Mutating a minibinder against Hypoxic response protein 1

The target was Hypoxic response protein 1 from Eubacteriales, or possibly one domain of it. Its binding site combined helices and loops, with nonpolar side chains, charged residues and accessible backbone.

Target sequence: MNVKDIMTSNVVTLKAEDSIEKAAQCMKRYDIGSVPVCSENKVVGIVTDRDIALRSVSQGKNVKNQTVREIMSSNPVVVQSNTDINKASSLMSERQIRRLPVVEGNNIVGMVSLGDIAVQPKLQNEAGDALSDISEPASPTL

Starting binder, 66 residues: SEEEIIKEARREFEKVLENPEAKAKDLNKVFKNAVKTAEKKGLFTRKMFFRVFDLFKDFLDKLEDQ

Computed backbone of the complex, before any changes:
Amino acid sequence: MNVKDIMTSNVVTLKAEDSIEKAAQCMKRYDIGSVPVCSENKVVGIVTDRDIALRSVSQGKNVKNQTVREIMSSNPVVVQSNTDINKASSLMSERQIRRLPVVEGNNIVGMVSLGDIAVQPKLQNEAGDALSDISEPASPTL
Amino acid sequence: SEEEIIKEARREFEKVLENPEAKAKDLNKVFKNAVKTAEKKGLFTRKMFFRVFDLFKDFLDKLEDQ
């Protein structure tokens, strides 16, 4: 089973020149904690709600004037659409990532989440234990 | 609790605006500290982020109006 078989192909993205305010509004509208940053369909970075909080301080700018490029992670972890879902799961666990951009070549074609993988019957029996080492993204209690 | 973090963040934002020399970076620092506190306590959620971010925007607008 490949990532493309379970991925969300309706991808919400941002541009590097978009404001941090737009990024946060996007996250709120779609109830997501991370958004790929793209240029001409190529993933150039990832921005998270945590990045907004922790990296917006240094410039003293209003969030309407600060850009995604200024705070994004420019070494995005991505996965190819033909990647096996067990490999994608292992990569997420290793990097502590809950959502990955899915690409074909350099072009974004989707997003895959731990939730998408975890509902697969085979992973619930064997690989589900590996995913249990990662904190739940919606309720990081404790 | 999440509610206690939000109440403390609001209080700290208000303290910044009491200073006539306050700048946007002072509000940014309150926002950052609120998120760090939530992470340290295991209470950082997307809902908590949105609530603190909305407060931060409101206080930025108030600062610009002064």

All structures and effects described here came from computational prediction, and none was measured in an experiment.

The binder met the target through its second and third helices and the loop between them. Each mutant was compared with the best design so far, called the reference, which was initially the starting binder. Residues belong to the binder unless marked as the target's.

N28V+K32L was predicted to be deleterious. In helix 2, N28 had hydrogen-bonded to the backbone of target S56, while K32 lay against target L54 and V57. Valine's side chain cannot make that bond, a possible cost, but the mutant could not be placed reliably on the target.

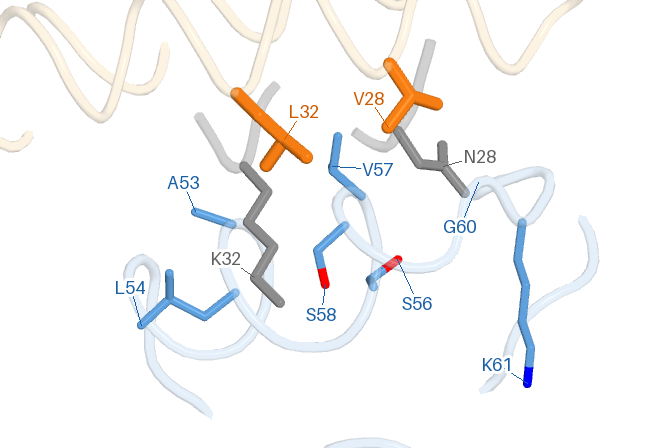
N28V+K32L near target L54, S56 and V57, with old side chains in gray, new ones in orange and target residues in blue. Only one of the repeated predictions is pictured each time, with dashes for its possible hydrogen bonds; the discussion ignores those that don't recur across predictions.

V35K+R46S+F56W was expected to reduce affinity. R46, in helix 3, had formed a salt bridge with target D31, while V35 touched target A53 and F56 touched target V63. No dependable complex emerged. Losing the charge pair, or adding charge or bulk at nonpolar contacts, could each have been responsible.

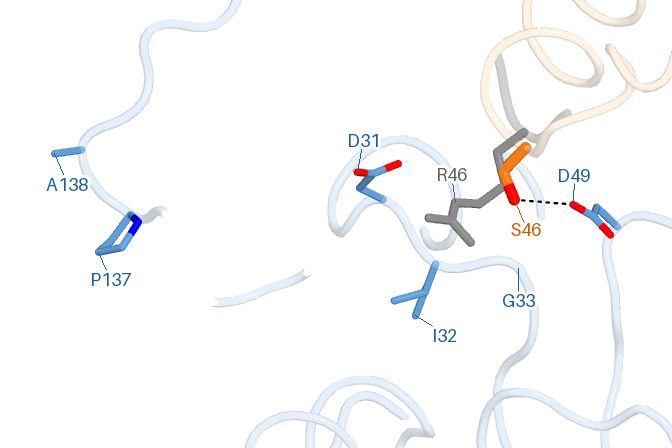
R46S beside target D31, I32 and G33.

For K57V+K62E, in helix 3, the prediction was deleterious. K57 had paired with target E21, whereas K62 had no lasting partner. The missing salt bridge was the likelier cause, although the mutant's placement was uncertain.

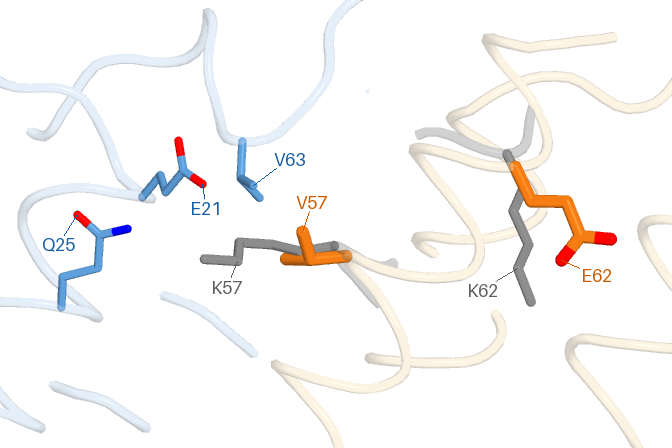
K57V+K62E with target E21, Q25 and V63.

F53W+E64R was expected to lower affinity. F53 had nestled among target A24, I52 and V63, and E64 had hydrogen-bonded to target N62. Tryptophan may have been too large for that nonpolar patch, but there was no trustworthy structure to confirm it.

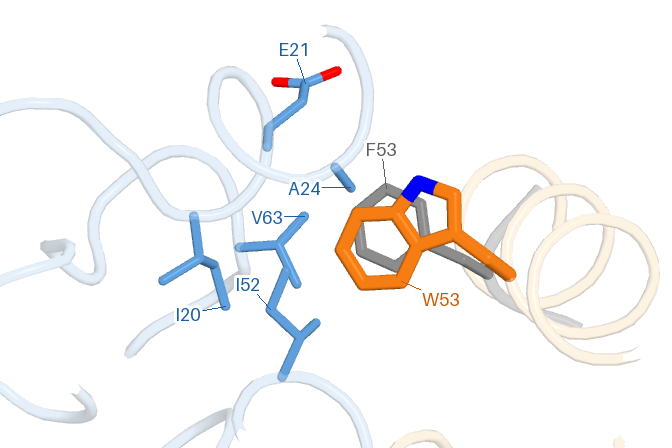
F53W among target A24, I52 and V63.

F31L+F56Y+F59Y was predicted to be neutral and was not kept. L31 still touched target A53 but no longer reached target I52, Y56 stayed on target V63, and position 59 remained without a stable partner. L60 also lost contact with target V63. These positions appeared to tolerate conservative changes.

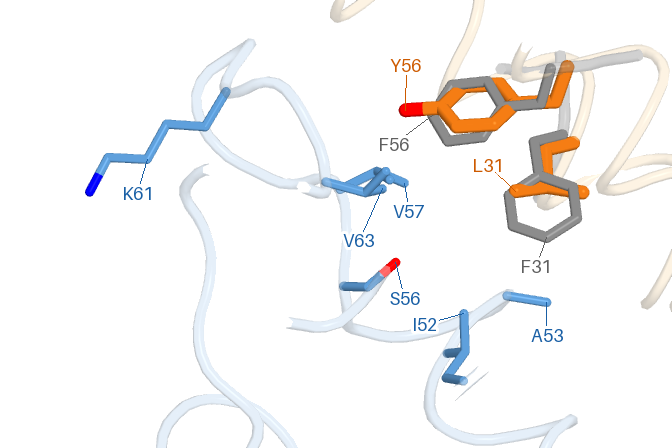
F31L+F56Y with target I52, A53 and V63.

K32M+F53P came out as deleterious in the prediction, with no well-defined binding mode. Proline removed the ring that had met target A24, I52 and V63 and may have distorted helix 3. Any effect of replacing K32, beside target L54 and V57, could not be separated.

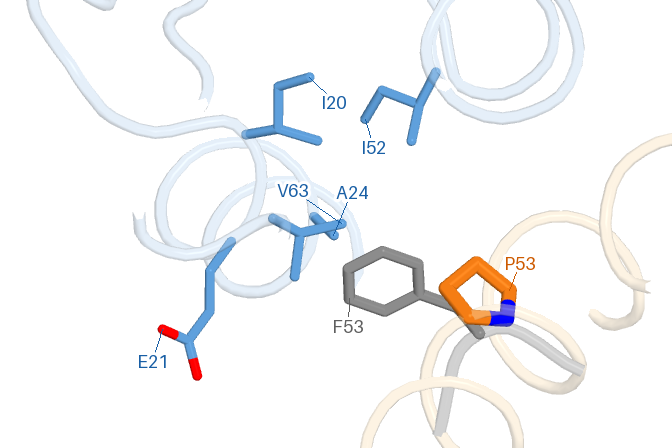
F53P overlaid on the reference pose, near target A24, I52 and V63.

Reduced affinity was expected for F53W+D61K. D61 had formed a salt bridge with target K64, which lysine would tend to repel. The new contacts could not be determined. Tryptophan at position 53 had now appeared in two unfavorable mutants, which cast suspicion on it, though neither tested it alone.

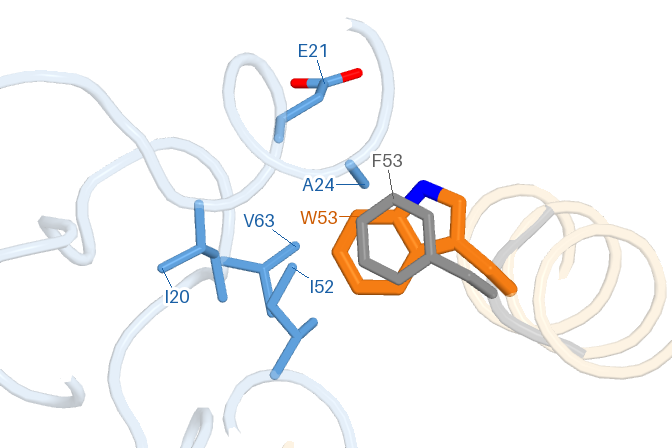
F53W with target I20, A24, I52 and V63.

K25R+T45S+E64D was predicted to be deleterious. K25 had only grazed target V57 and G60, and loop residue T45 had no persistent contact. The shorter aspartate might have lost the hydrogen bond from E64 to target N62, but the uncertain complex left the cause unresolved.

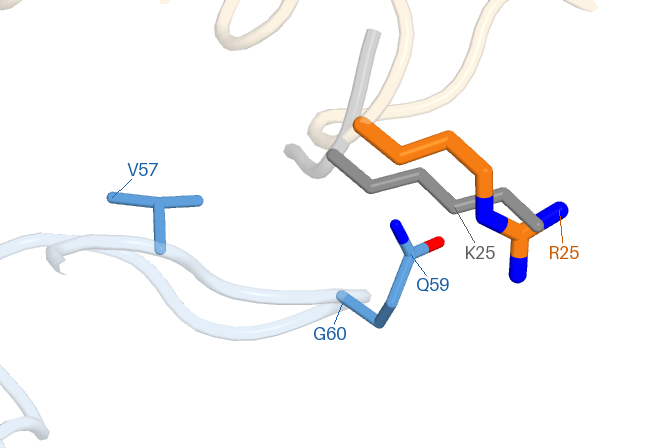
K25R near target V57, Q59 and G60.

A24T+L60M was predicted to be strongly beneficial and became the reference. In helix 2, A24 had touched target G60, and the larger threonine reached target K61 as well. In helix 3, M60 kept leucine's contact with target N62 but gave up target V63. A better fit around this target loop was plausible, though the modest contact changes did not fully explain so large a gain.

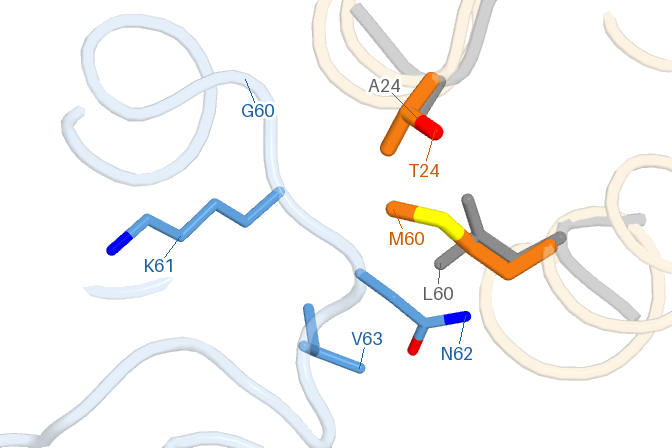
A24T+L60M along target G60, K61, N62 and V63.

The predicted effect of F50M+F56L+M60H was neutral, so the reference stayed. M50 kept target K28 and traded target M27 for A24, while L56 still met target V63. H60 added a hydrogen bond to target N62 and a contact with target V63. Elsewhere, N28 gained a bond to the backbone of target K61, and R46 lost target G33. Extra hydrogen bonds thus did not guarantee improvement.

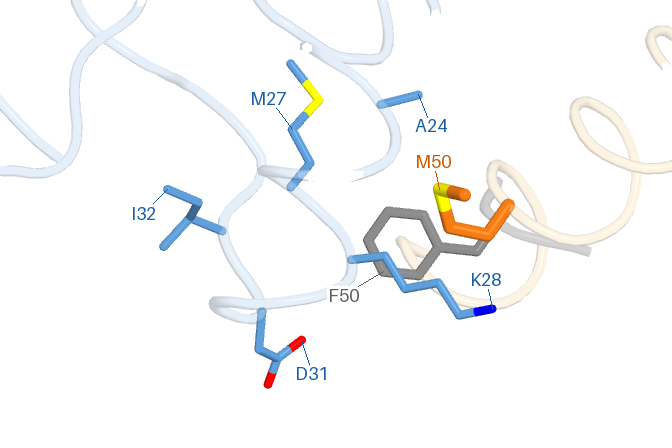
F50M beside target A24, M27 and K28.

F50L+K57Y was expected to reduce affinity sharply. F50 had rested on target M27 and K28, and K57 had paired with target E21. The mutant had no reliable placement. Since position 50 had accepted methionine and both mutants lacking K57 had fared badly, the lost charge seemed the stronger suspect.

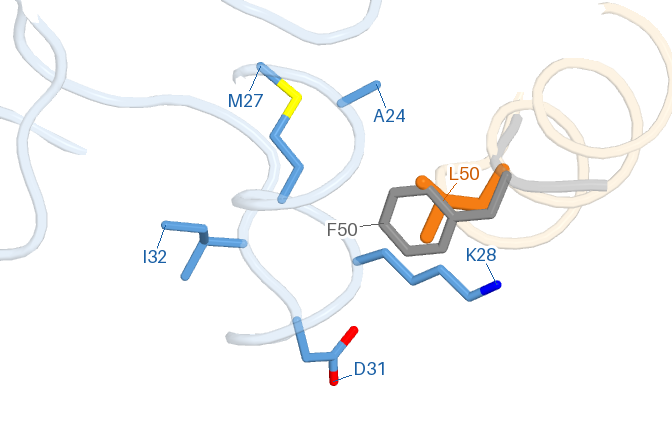
F50L near target M27, K28 and D31.

K36L+M60Q was expected to enhance affinity greatly, and both mutations were carried forward. L36 kept lysine's contact with target L54, offering that nonpolar residue an uncharged partner. Q60 still lay against target N62 and also hydrogen-bonded to the backbone of target K61 and V63, a role suited to an amide that both donates and accepts. K25 settled against target G60, and N28 bonded to the backbone of target K61. Either mutation, or both, could have produced the gain.

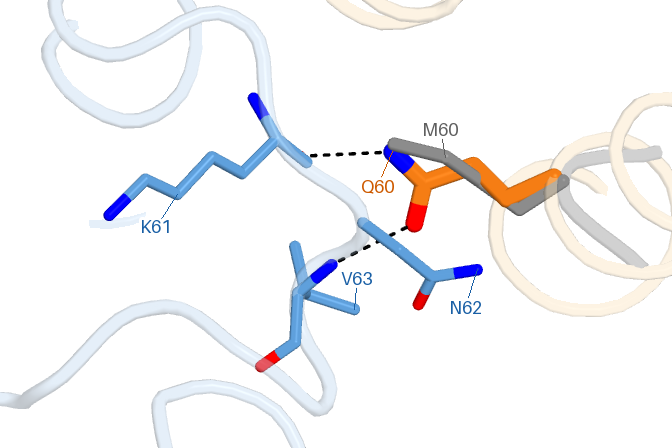
M60Q beside target K61, N62 and V63.

F31N+F49R+Q60I was predicted to be strongly deleterious, and no credible complex resulted. F31 had covered target I52 and A53, and F49 had met target D49 and I52. Polar replacements probably suited this largely nonpolar surface poorly, while isoleucine could not reproduce the side-chain hydrogen bonds of Q60.

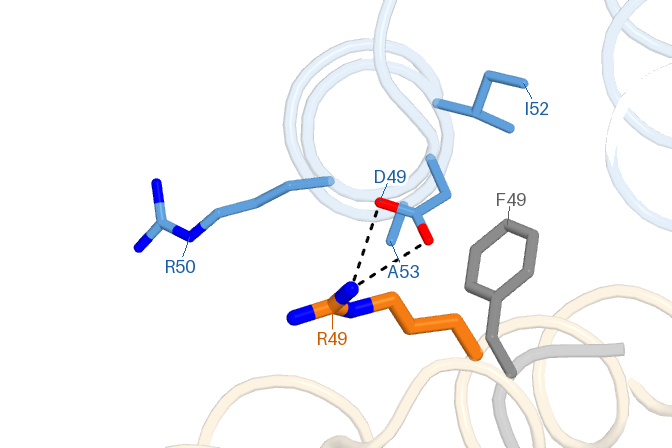
F49R near target D49, R50 and I52.

F44Y+D65A was computed to be neutral and was not retained. In the reference, loop residue F44 leaned on target R50 and T141, whereas Y44 hydrogen-bonded to target D49, perhaps an even exchange. Neither residue at position 65 engaged the target consistently.

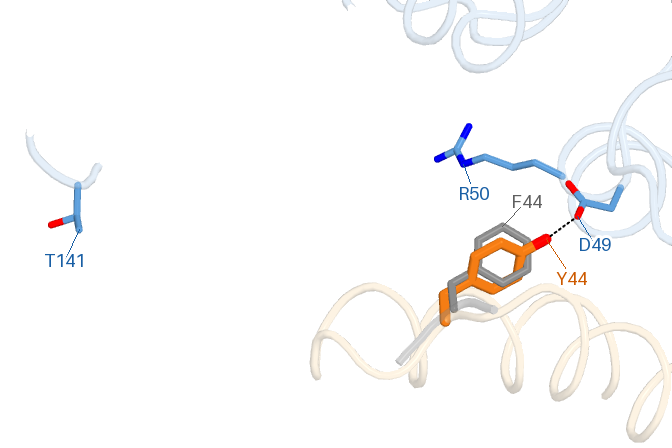
F44Y with target D49, R50 and T141.

A reduction in affinity was expected from K25G+E64G. K25 had lain against target V57 and G60, but glycine merely brushed the latter. G64 lost the hydrogen bond to target N62 and a salt bridge with target K64. Besides removing these contacts, glycine may have loosened both helices.

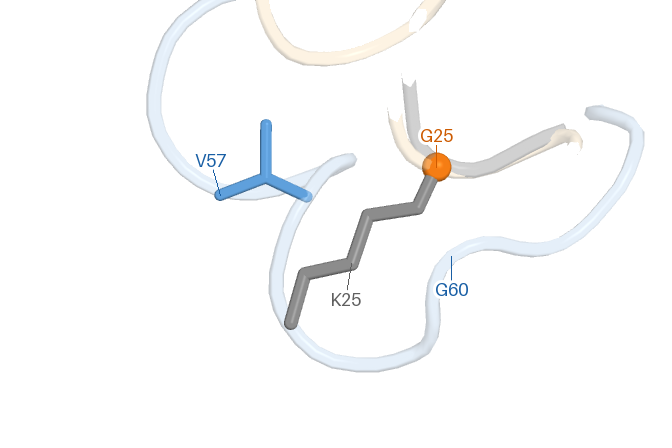
K25G beside target V57 and G60.

K25R+N28L+Q66R was predicted to be beneficial and became the reference. R25 kept target G60 and hydrogen-bonded to the backbone of target V57 and S58, a natural role for arginine's donor-rich tip. L28 gave up asparagine's backbone bonds but covered target S56, V57 and G60. Position 66 still had no regular partner.

Elsewhere, F49 reached target A24, and Q60 exchanged its bond to target K61 for one to target N62. D61 lost its salt bridge, and E64 no longer rested on target N62. K25R and a different nonpolar residue at position 28 had each appeared in unfavorable mutants, so the exact side chain or the accompanying mutations probably mattered.

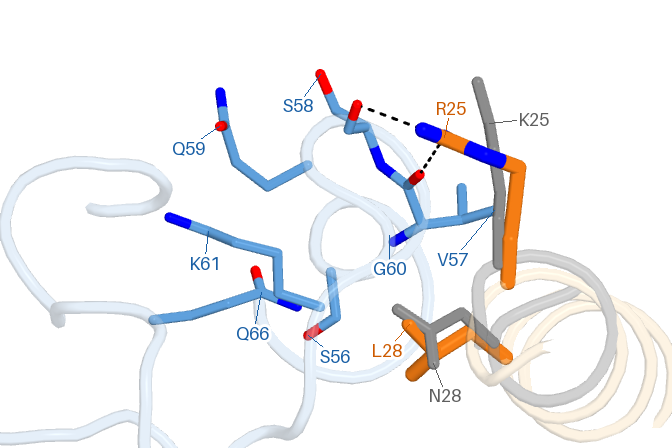
K25R+N28L with target S56, V57, S58 and G60.

For F49Q+F50Y+F53D, a strongly deleterious effect was predicted. These helix 3 phenylalanines had together covered a surface including target A24, M27, I52 and V63. Making them more polar probably disrupted the hydrophobic center of the interface, although the mutant's contacts could not be established.

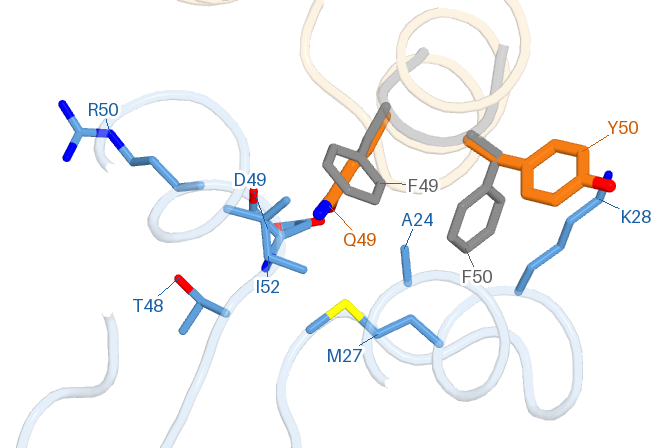
F49Q+F50Y overlaid on the reference pose, near target A24, M27, K28, D49 and I52.

K32F+L36Y was expected to reduce affinity greatly. Both original residues had rested on target L54. In the mutant the binder shifted, with F32 meeting target I20, I52, S56 and V63, and Y36 meeting target V57. Other new contacts formed, but T24 lost target K61 and R25 lost its backbone bonds. The bulky rings seemed to favor a different arrangement at the expense of the existing one.

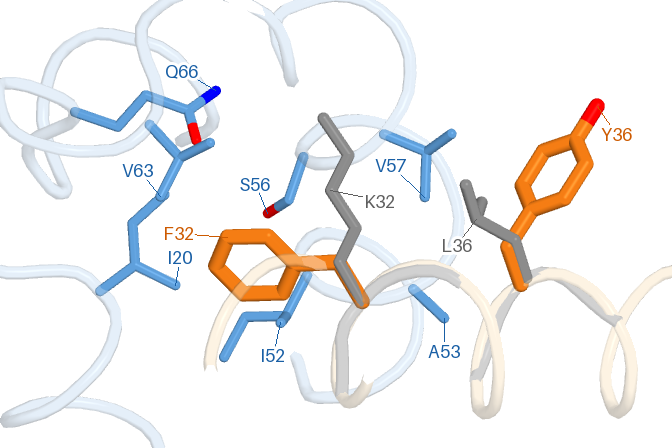
K32F+L36Y near target I52, S56, V57 and V63, with the reference overlaid on the mutant's pose.

The best design overall was the reference established by K25R+N28L+Q66R. Relative to the start it carried A24T+K25R+N28L+K36L+L60Q+Q66R, a combination predicted to be strongly beneficial, and its interface was modelled with confidence.

Final sequence: SEEEIIKEARREFEKVLENPEAKTRDLLKVFKNAVLTAEKKGLFTRKMFFRVFDLFKDFQDKLEDR

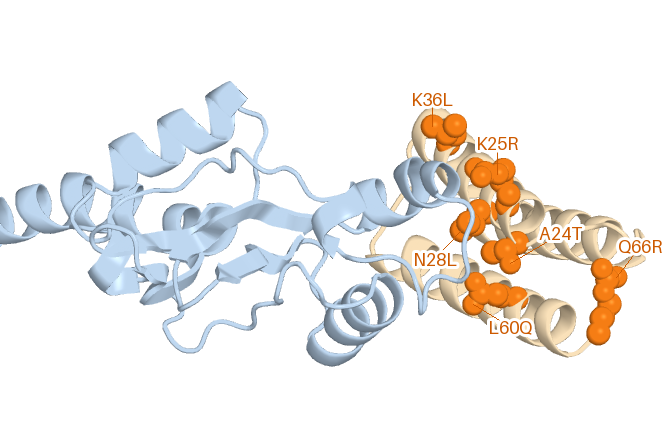
The final complex, with the target in pale blue, the binder in pale orange and side chains that differ from the start as orange spheres.

Taken together, the predictions favored a hydrophobic center, with F31, F49, F50, F53 and F56 covering target A24, M27, I52, A53 and V63, and V35 and L36 beside target A53 and L54. Leucine at 31, methionine at 50, and leucine or tyrosine at 56 appeared tolerable. Around this center, the favored design kept complementary charges, pairing E39, R46, D54 and K57 with target R50, D31, K28 and E21, respectively.

Every predicted gain involved contacts along target S56 to V63. There the favored combination was a small threonine at 24, leucine at 28, and side chains able to hydrogen-bond to backbone, namely arginine at 25 and glutamine at 60. The predictions disfavored mutants with strongly polar residues in the center, tryptophan or proline at 53, glycines at 25 and 64, aromatic rings at 32 and 36, or no positive charge at 46 or 57. Because mutations always came in groups, these preferences for individual positions remained inferences.